# Substitutions in a nanobody against a putative pterin-4-alpha-carbinolamine dehydratase

The target, a putative pterin-4-alpha-carbinolamine dehydratase from Micromonosporaceae: MRALFGGRAKHDYLSDALTLLSGWTREGEQIRRTLVIDDTQHAALTERVKVVADALHLRPEISRRADRTQIRVGHGQEPLSEGEVLLAARIEDAYRAVTQS

The starting binder, a 118-residue nanobody (VHH): QVQLVESGGGLVQPGGSLRLSCAASGFTLDDYYMIWVRQAPGKGPEWIAYILGGLQGPRDDSTKGRFTISRDNAKNTLYLQMTSLKPEDTALYYCARPSLEGDEPDYRGPGTQVTVSS

Computed backbone of the complex, before any changes:
């Protein structure tokens, strides 16, 4: 096997998975989603997010300012985990459920 | 034990359609990032479709929206619906559960052959 630096570069599956999360912005080792939703949708989304986050043993940060809800995933000390990427996808499912009923 | 087994390949005429299946065991498909990959003789692997939760899409434009990934959670089975098949779609097709964190192994099935020929 011919190699640069002792091996083939591993494909960055994380970056590919993040392209599916087009509404999410990467900020260092965290990803962030900002949603324009009303208070009823915010409450419903927050409940759904807490359920899926608890199942994954994760603690996303959810904040609300005016008509905007912001959700942050990742604790900032380590690269995003597979669980954190899955949580973001589960949050998108929850958002769809809350807004497209 | 993680296992992926593909089926549904075969010989098909240009313009035809085919649905590939990927039966998973040892894990729940809906909890993982899953992909379809194809490999033609003399070429490197080509990633053609993705699914992660309710998010899905093509990997690149080579299929031009002719291929659709889907999942049946009750059967723990991943699908690739292929339409308007062309001779250049001839390849070994396999599903995979790639590791997103570098050092863990990827899981893939042995693949199913699709041959598009008149």
């Amino acid at each position: 096997m011919r190699a640069l630096f002792g091996g083939r570069a591993k494909h960055d599956y994380l970056s590919d998975a993040l392209t599916l999360l087009s509404g999410w912005t990467r900020e260092g080792e965290q990803i962030r989603r900002t949603l324009v939703i009303d208070d009823t949708q915010h409450a419903a989304l927050t409940e759904r997010v807490k359920v899926v986050a608890d199942a994954l043993h994760l603690r996303p940060e959810i904040s609300r300012r005016a008509d905007r809800t912001q959700i942050r995933v990742g604790h900032g000390q380590e690269p995003l985990s597979e669980g954190e990427v899955l949580l973001a996808a589960r949050i998108e499912d929850a958002y769809r459920a809350v807004t497209q009923s | 034990q993680v296992q992926l087994v593909e089926s549904g390949g075969g010989l098909v005429q240009p313009g035809g359609s085919l649905r590939l299946s990927c039966a998973a065991s040892g894990f729940t498909l809906d909890d993982y990032y899953m992909i379809w990959v194809r490999q033609a003789p003399g070429k490197g692997p080509e990633w053609i479709a993705y699914i992660l939760g309710g998010l899905q899409g093509p990997r690149d434009d080579s299929t031009k929206g002719r291929f659709t990934i889907s999942r049946d959670n009750a059967k723990n089975t991943l699908y690739l619906q292929m339409t308007s098949l062309k001779p250049e779609d001839t390849a070994l097709y396999y599903c995979a559960r790639p590791s997103l964190e570098g050092d863990e192994p990827d899981y893939r099935g042995p693949g199913t052959q699709v041959t598009v020929s008149s």

The site is mostly helical. Target residues Y13, A17, L20, L21, V85 and A89 offer a largely nonpolar surface, accompanied by the charged D16, E82, R90, E92 and D93. All three binder CDR loops take part, as does framework residue W47. Numbering is sequential along each chain and follows no antibody scheme.

Every structure and every effect on binding described here comes from computation rather than experiment. Each step makes one substitution in the incumbent, the best binder so far, and is judged against it.

## Step 1: G54H

In CDR2, G54 hydrogen-bonds through its backbone to target D93. Is predicted binding lower or higher after G54H?

Much lower, and the starting design remains the incumbent. The variant has no reliable bound arrangement from which to read contacts. Glycine allows backbone angles that other residues resist, and this loop may depend on them.

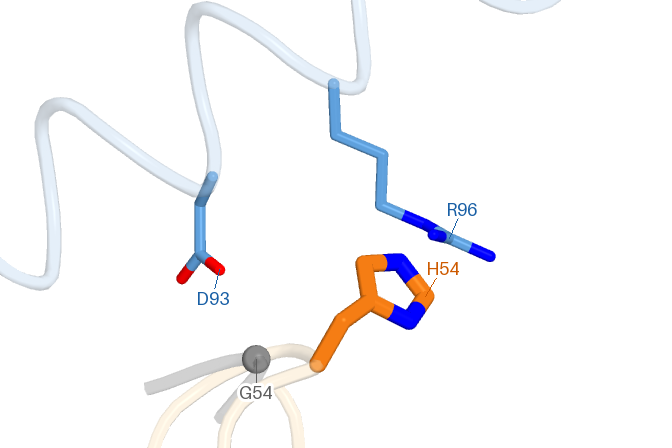
G54H near target D93 and R96, with the old side chain in gray, the new one in orange and target residues in blue. The close-ups each come from a single predicted structure, whose polar contacts are dashed; only those that persist from model to model count as bonds in the text.

## Step 2: L55I

L55 of CDR2 nestles among target L20, L21, A89 and E92. Would L55I be expected to mature affinity?

No, predicted affinity erodes sharply, so leucine stays. The variant cannot be placed with confidence. Isoleucine is the same size but branches nearer the backbone, which suggests that this patch selects for shape as well as hydrophobicity.

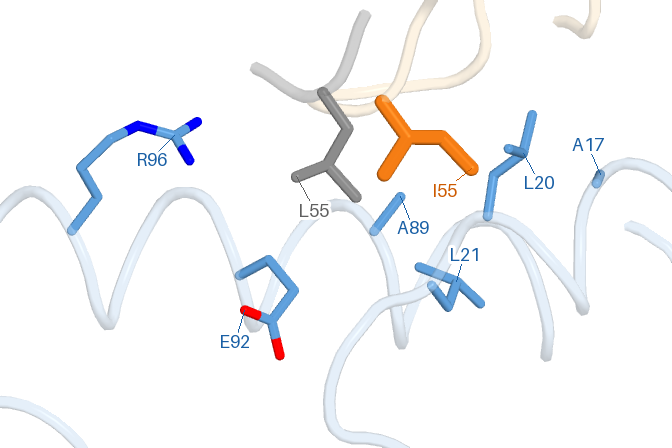
L55I among target A17, L20, L21, A89, E92 and R96.

## Step 3: P98E

P98 in CDR3 rests against target Y13. Does P98E weaken the modelled interaction?

Yes, greatly, and the substitution is dropped. No dependable complex emerges. Glutamate plausibly costs twice, bringing a charge to an aromatic contact and releasing the backbone restraint that proline supplies.

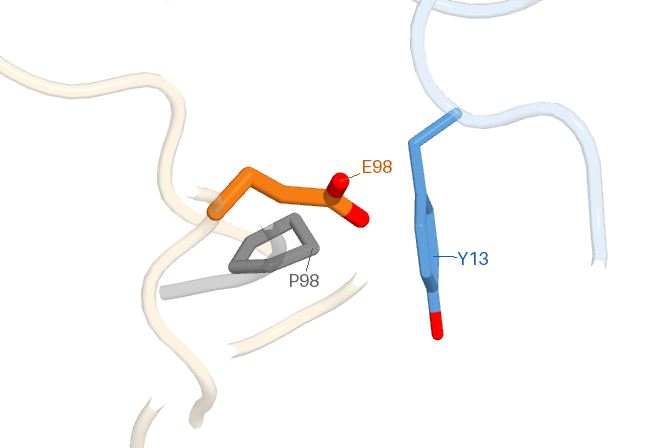
P98E laid onto the earlier design's pose, beside target Y13.

## Step 4: G54Y

Tyrosine now replaces binder G54, whose backbone bonds to target D93. What is the expected outcome of G54Y relative to the incumbent?

Binding is likely to be severely impaired, and glycine is kept. The binder's position becomes uncertain. As with histidine, a bulky ring may crowd the site or distort the loop; small replacements remain untested.

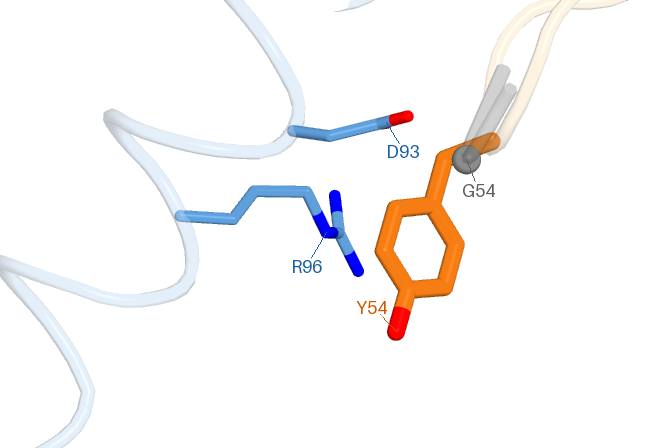
G54Y with target D93 and R96.

## Step 5: Y33I

Y33 of CDR1 lies against target A17 and L20. Would you expect Y33I to loosen the binder's hold?

Yes, the predicted hold loosens considerably, so tyrosine stays. No trustworthy contacts can be assigned. A shorter, branched side chain probably cannot cover the helix surface as tyrosine does, and it also lacks the hydroxyl.

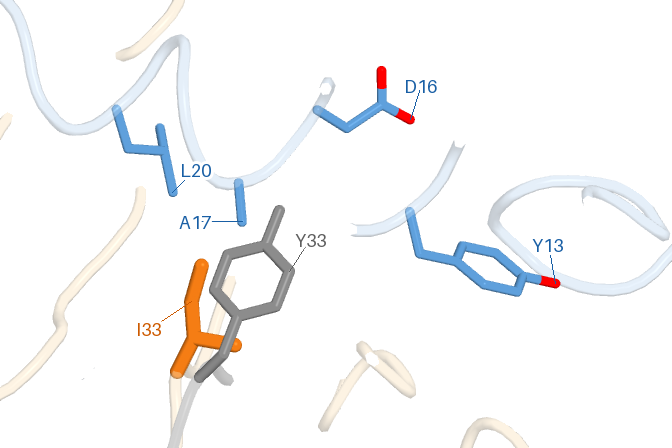
Y33I facing target Y13, D16, A17 and L20.

## Step 6: Y33F

Y33F removes only the hydroxyl from the binder tyrosine that touches target A17 and L20. Is computed binding lower or higher afterward?

Far lower, leaving the incumbent unchanged. Even with the ring preserved, the model finds no convincing fit. The hydroxyl therefore seems to matter, although the starting contacts show no hydrogen bond from it to the target that would explain why.

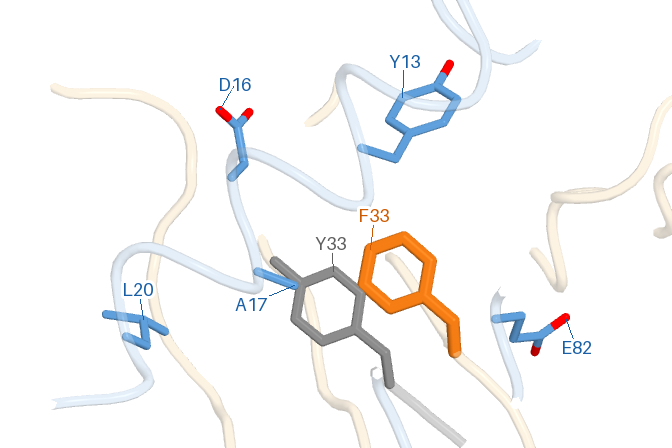
Y33F with target Y13, D16, A17, L20 and E82.

## Step 7: D30W

D30 in CDR1 engages target R90 through a salt bridge and a backbone hydrogen bond. Would D30W count as affinity-maturing in the model?

No, modelled affinity falls steeply, and aspartate is retained. The bound geometry is unresolved. Tryptophan can stack against arginine, but here it probably cannot make up for the lost charge pairing.

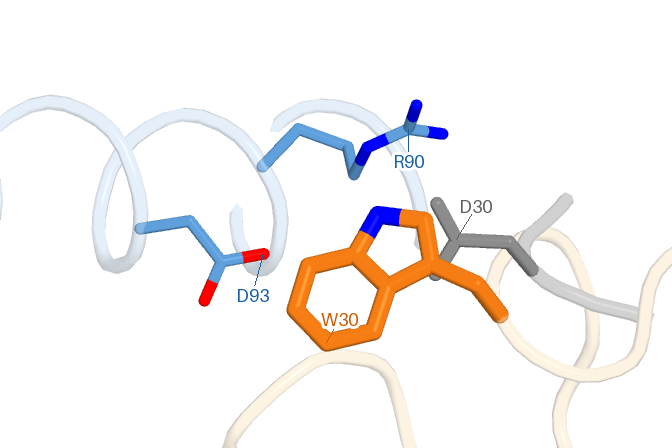
D30W beside target R90 and D93.

## Step 8: P98Y

P98Y puts an aromatic ring where the binder's proline meets target Y13. Is it predicted to weaken the interaction?

Yes, by a wide margin, so proline remains. There is no credible pose to show the two tyrosines stacking. Given the glutamate result too, losing proline's compact, rigid ring looks like the shared problem.

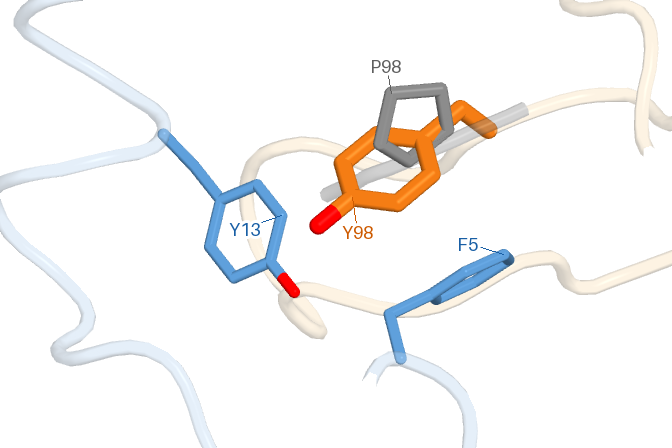
P98Y near target F5 and Y13.

## Step 9: L52I

L52 of CDR2 presses against target A89. How is L52I expected to bind compared with the incumbent?

Likely much worse, and it is set aside. Its placement on the target is unreliable. As at binder position 55, moving the branch toward the backbone may spoil a close fit or alter the loop's shape.

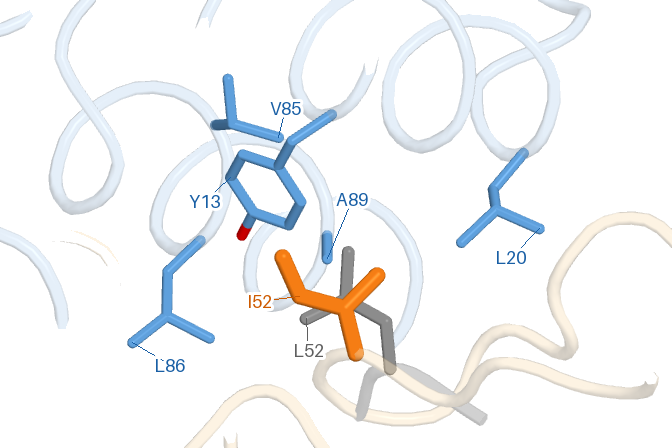
L52I with target Y13, L20, V85, L86 and A89.

## Step 10: Y50L

Y50 in CDR2 hydrogen-bonds to target D16 and lies against both D16 and L20. Should Y50L be expected to loosen the binder's grip?

Yes, the computed grip is far looser, and tyrosine stays. No well-defined complex results. Leucine keeps hydrophobic character but gives up the flat ring and the hydroxyl, and either loss could be responsible.

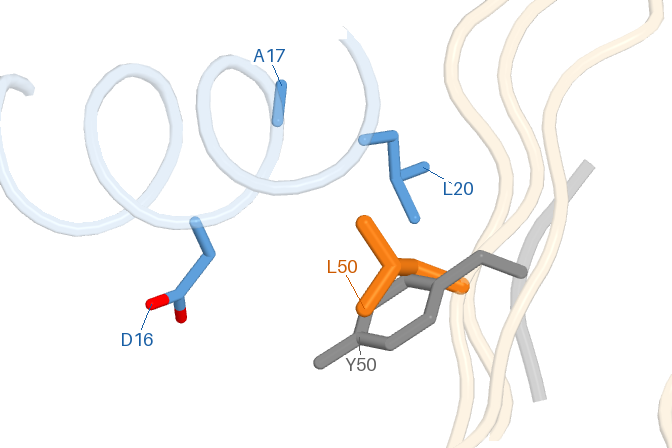
Y50L facing target D16, A17 and L20.

## Step 11: Y50F

Y50F keeps the binder ring that covers target D16 and L20, while removing the hydroxyl available to D16. Does predicted binding go down or up?

It goes down sharply, so the incumbent stands. Again the binder cannot be located reliably. Both replacements at this position lack the hydroxyl, pointing to a role for its hydrogen bonding.

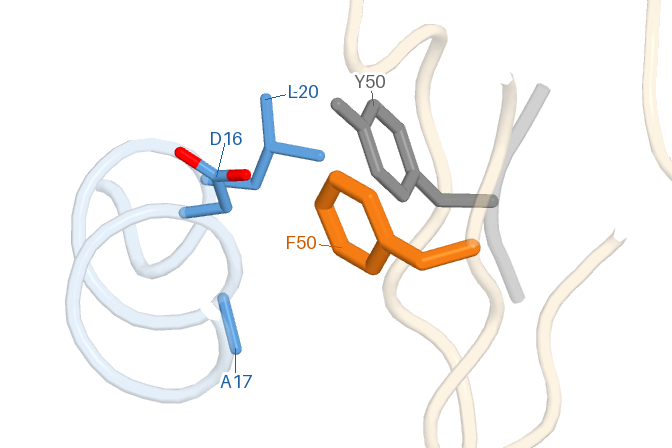
Y50F beside target D16, A17 and L20.

## Step 12: P98I

P98I exchanges the binder proline next to target Y13 for a branched, nonpolar residue. Is this predicted to mature affinity?

No, expected affinity erodes heavily, and the variant is discarded. Its binding mode is uncertain. Charged, aromatic and aliphatic replacements all fare alike, strengthening the inference that proline's geometry matters here.

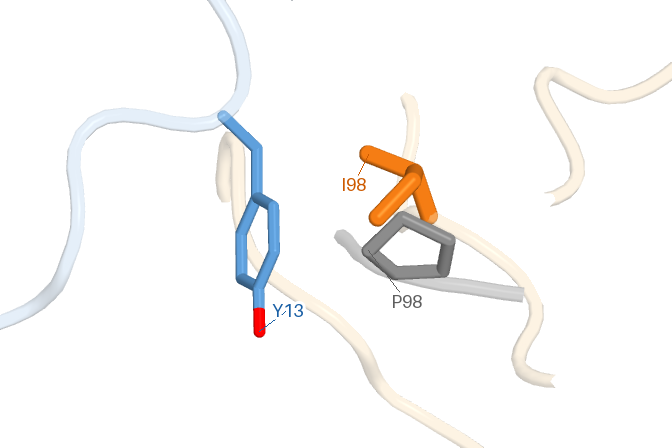
P98I laid onto the earlier design's pose, with target Y13.

## Step 13: G102R

G102 of CDR3 only grazes target K10. Does G102R weaken the computed interaction?

Yes, it weakens it substantially, and glycine remains. The prediction offers no secure arrangement to inspect. Arginine might repel the target lysine, or CDR3 might need glycine's flexibility; this variant cannot separate the two.

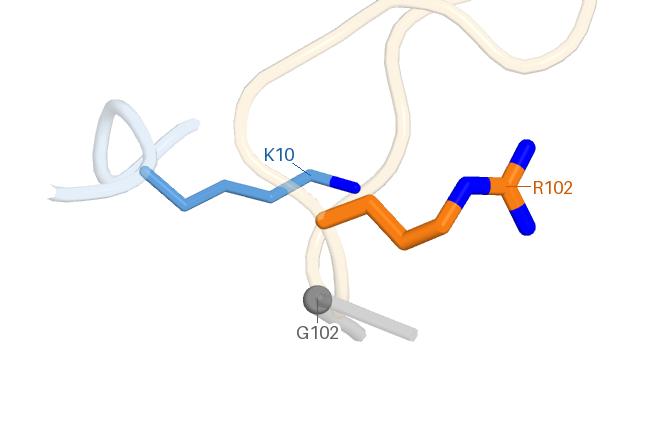
G102R laid onto the earlier design's pose, near target K10.

## Step 14: L100I

L100 in CDR3 sits among target Y13, A17, E82 and V85, and its backbone hydrogen-bonds to E82. What binding outcome is expected for L100I against the incumbent?

Likely a large impairment, so leucine is kept. The model does not settle on a bound position. Leucine bridges two helical stretches of the target, and isoleucine's different branching may not suit that space.

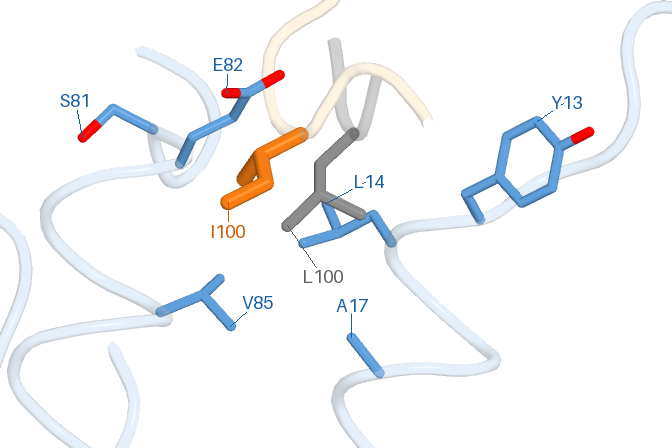
L100I laid onto the earlier design's pose, among target Y13, L14, A17, S81, E82 and V85.

## Step 15: G53T

G53 of CDR2 makes only glancing contact with target D93. Would you expect G53T to loosen the binder's hold?

No, the predicted hold tightens, and the G53T design becomes the incumbent. T53 now packs against target A89. Elsewhere, binder I35 comes to rest on target Y13, and binder W47 gains a hydrogen bond to that tyrosine. Meanwhile binder Y50 stops packing against target D16, and binder G54 loses its backbone bond to target D93.

Threonine plausibly fills spare room and steadies the loop, with a small reseating of the binder contributing to the gain. The bond to D93 appears dispensable, which favors crowding or loop shape as the explanation for steps 1 and 4.

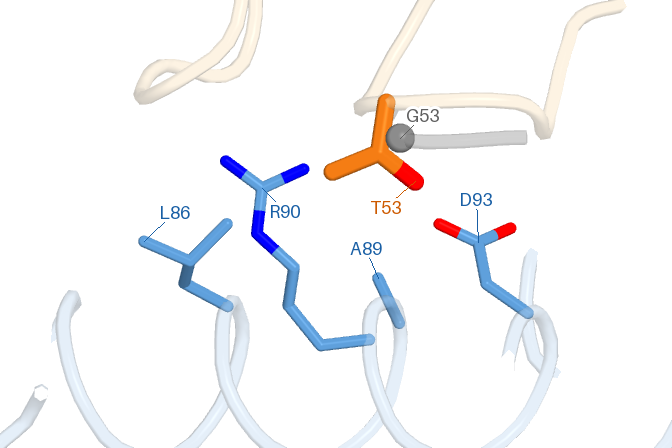
G53T with target L86, A89, R90 and D93.

## Step 16: L100I

With T53 in place, binder L100 still touches target Y13, A17, E82 and V85 and bonds to E82 through its backbone. Is predicted binding lower or higher after L100I in this background?

Much lower, so the incumbent keeps G53T alone. This time the contacts can be read. I100 retains the packing and backbone bond with target E82 and meets L14, but loses Y13, A17 and V85. Leucine's value thus seems to lie in reaching across that nonpolar surface.

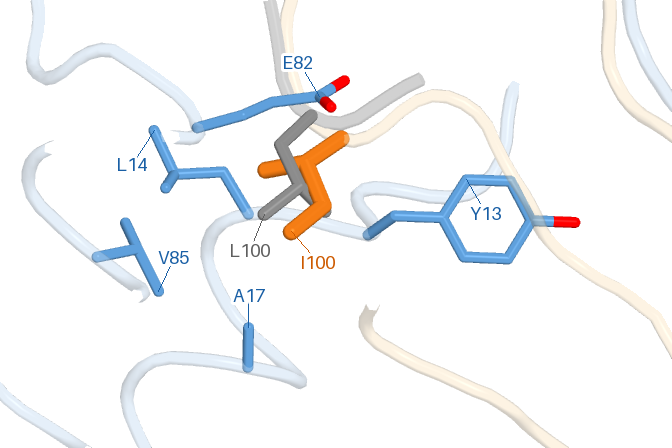
L100I among target Y13, L14, A17, E82 and V85.

## Step 17: E101D

E101 in CDR3 touches target S81 and E82 and hydrogen-bonds to the E82 backbone, with the two negative side chains close together. Would E101D be expected to mature affinity?

Yes, predicted affinity improves, and G53T/E101D becomes the incumbent. D101 keeps the hydrogen bond and packing with target E82 but no longer leans on S81. The like charges remain close, so the contacts do not clearly explain the gain. A shorter side chain may make the same bond while giving up less freedom of motion.

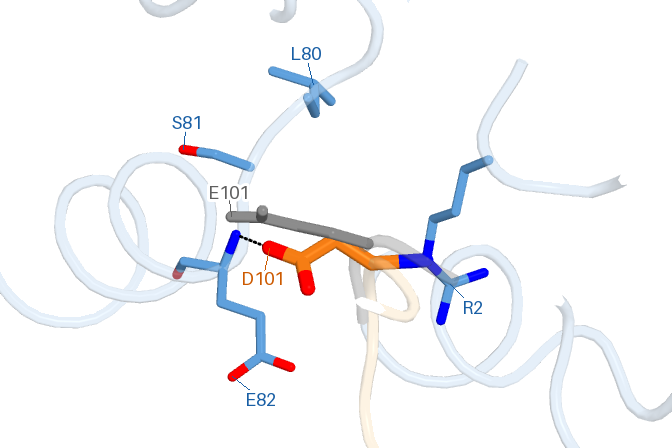
E101D near target R2, L80, S81 and E82.

## Step 18: P98I

In the G53T/E101D incumbent, P98 still rests against target Y13. Does P98I weaken the modelled interaction here?

Yes, severely, and proline stays. As in step 12, no reliable complex is obtained. The apparent need for proline persists despite the changes in CDR2 and CDR3.

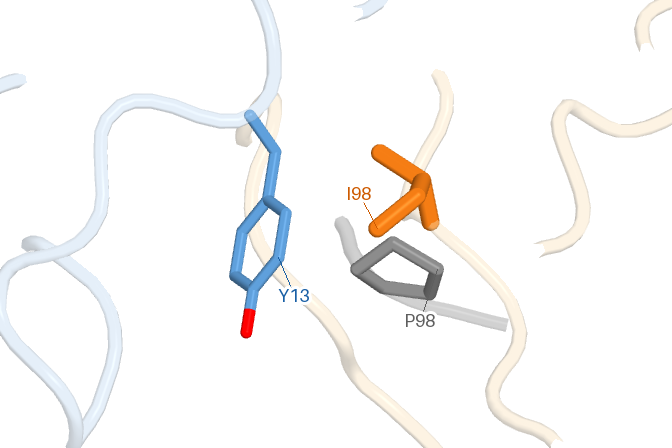
P98I laid onto the earlier design's pose, next to target Y13.

## The resulting design

The best design overall is G53T/E101D: QVQLVESGGGLVQPGGSLRLSCAASGFTLDDYYMIWVRQAPGKGPEWIAYILTGLQGPRDDSTKGRFTISRDNAKNTLYLQMTSLKPEDTALYYCARPSLDGDEPDYRGPGTQVTVSS

It is predicted to bind far better than the starting design, with moderate confidence in the modelled interface. In this complex, binder Y50 hydrogen-bonds to target T19 instead of D16, and binder Y33 also packs against target D16.

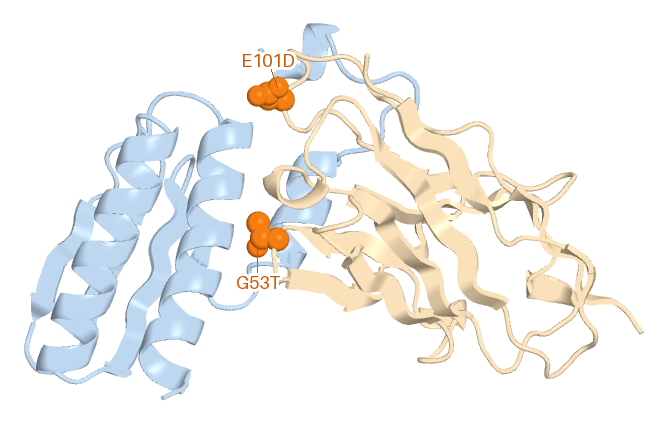
The whole final complex, with the target in pale blue, the binder in pale orange and the side chains changed by G53T/E101D as orange spheres.

## What this target wants from a binder

The predictions favor closely shaped nonpolar contacts along the target's helices. Leucine suits binder positions 52, against target A89; 55, against L20, L21 and A89; and 100, against Y13, A17 and V85. Proline is preferred at binder position 98, where it joins I35 and W47 around target Y13. Binder positions 33 and 50 favor tyrosine, hydroxyl included, and position 53 does better with threonine than with glycine.

Around this core, the favored design pairs binder D30 and D31 with target R90, and binder R59 with target D16, though of these only D30 is tested. Target E82 takes hydrogen bonds from binder S99, the L100 backbone and position 101, where aspartate is favored over glutamate.

The predictions argue against swapping the interface leucines for isoleucine, stripping the tyrosine hydroxyls, replacing P98, trading D30 for a large aromatic, or putting bulky residues at binder G54 or G102. At this site, even a conservative substitution can carry a large predicted cost.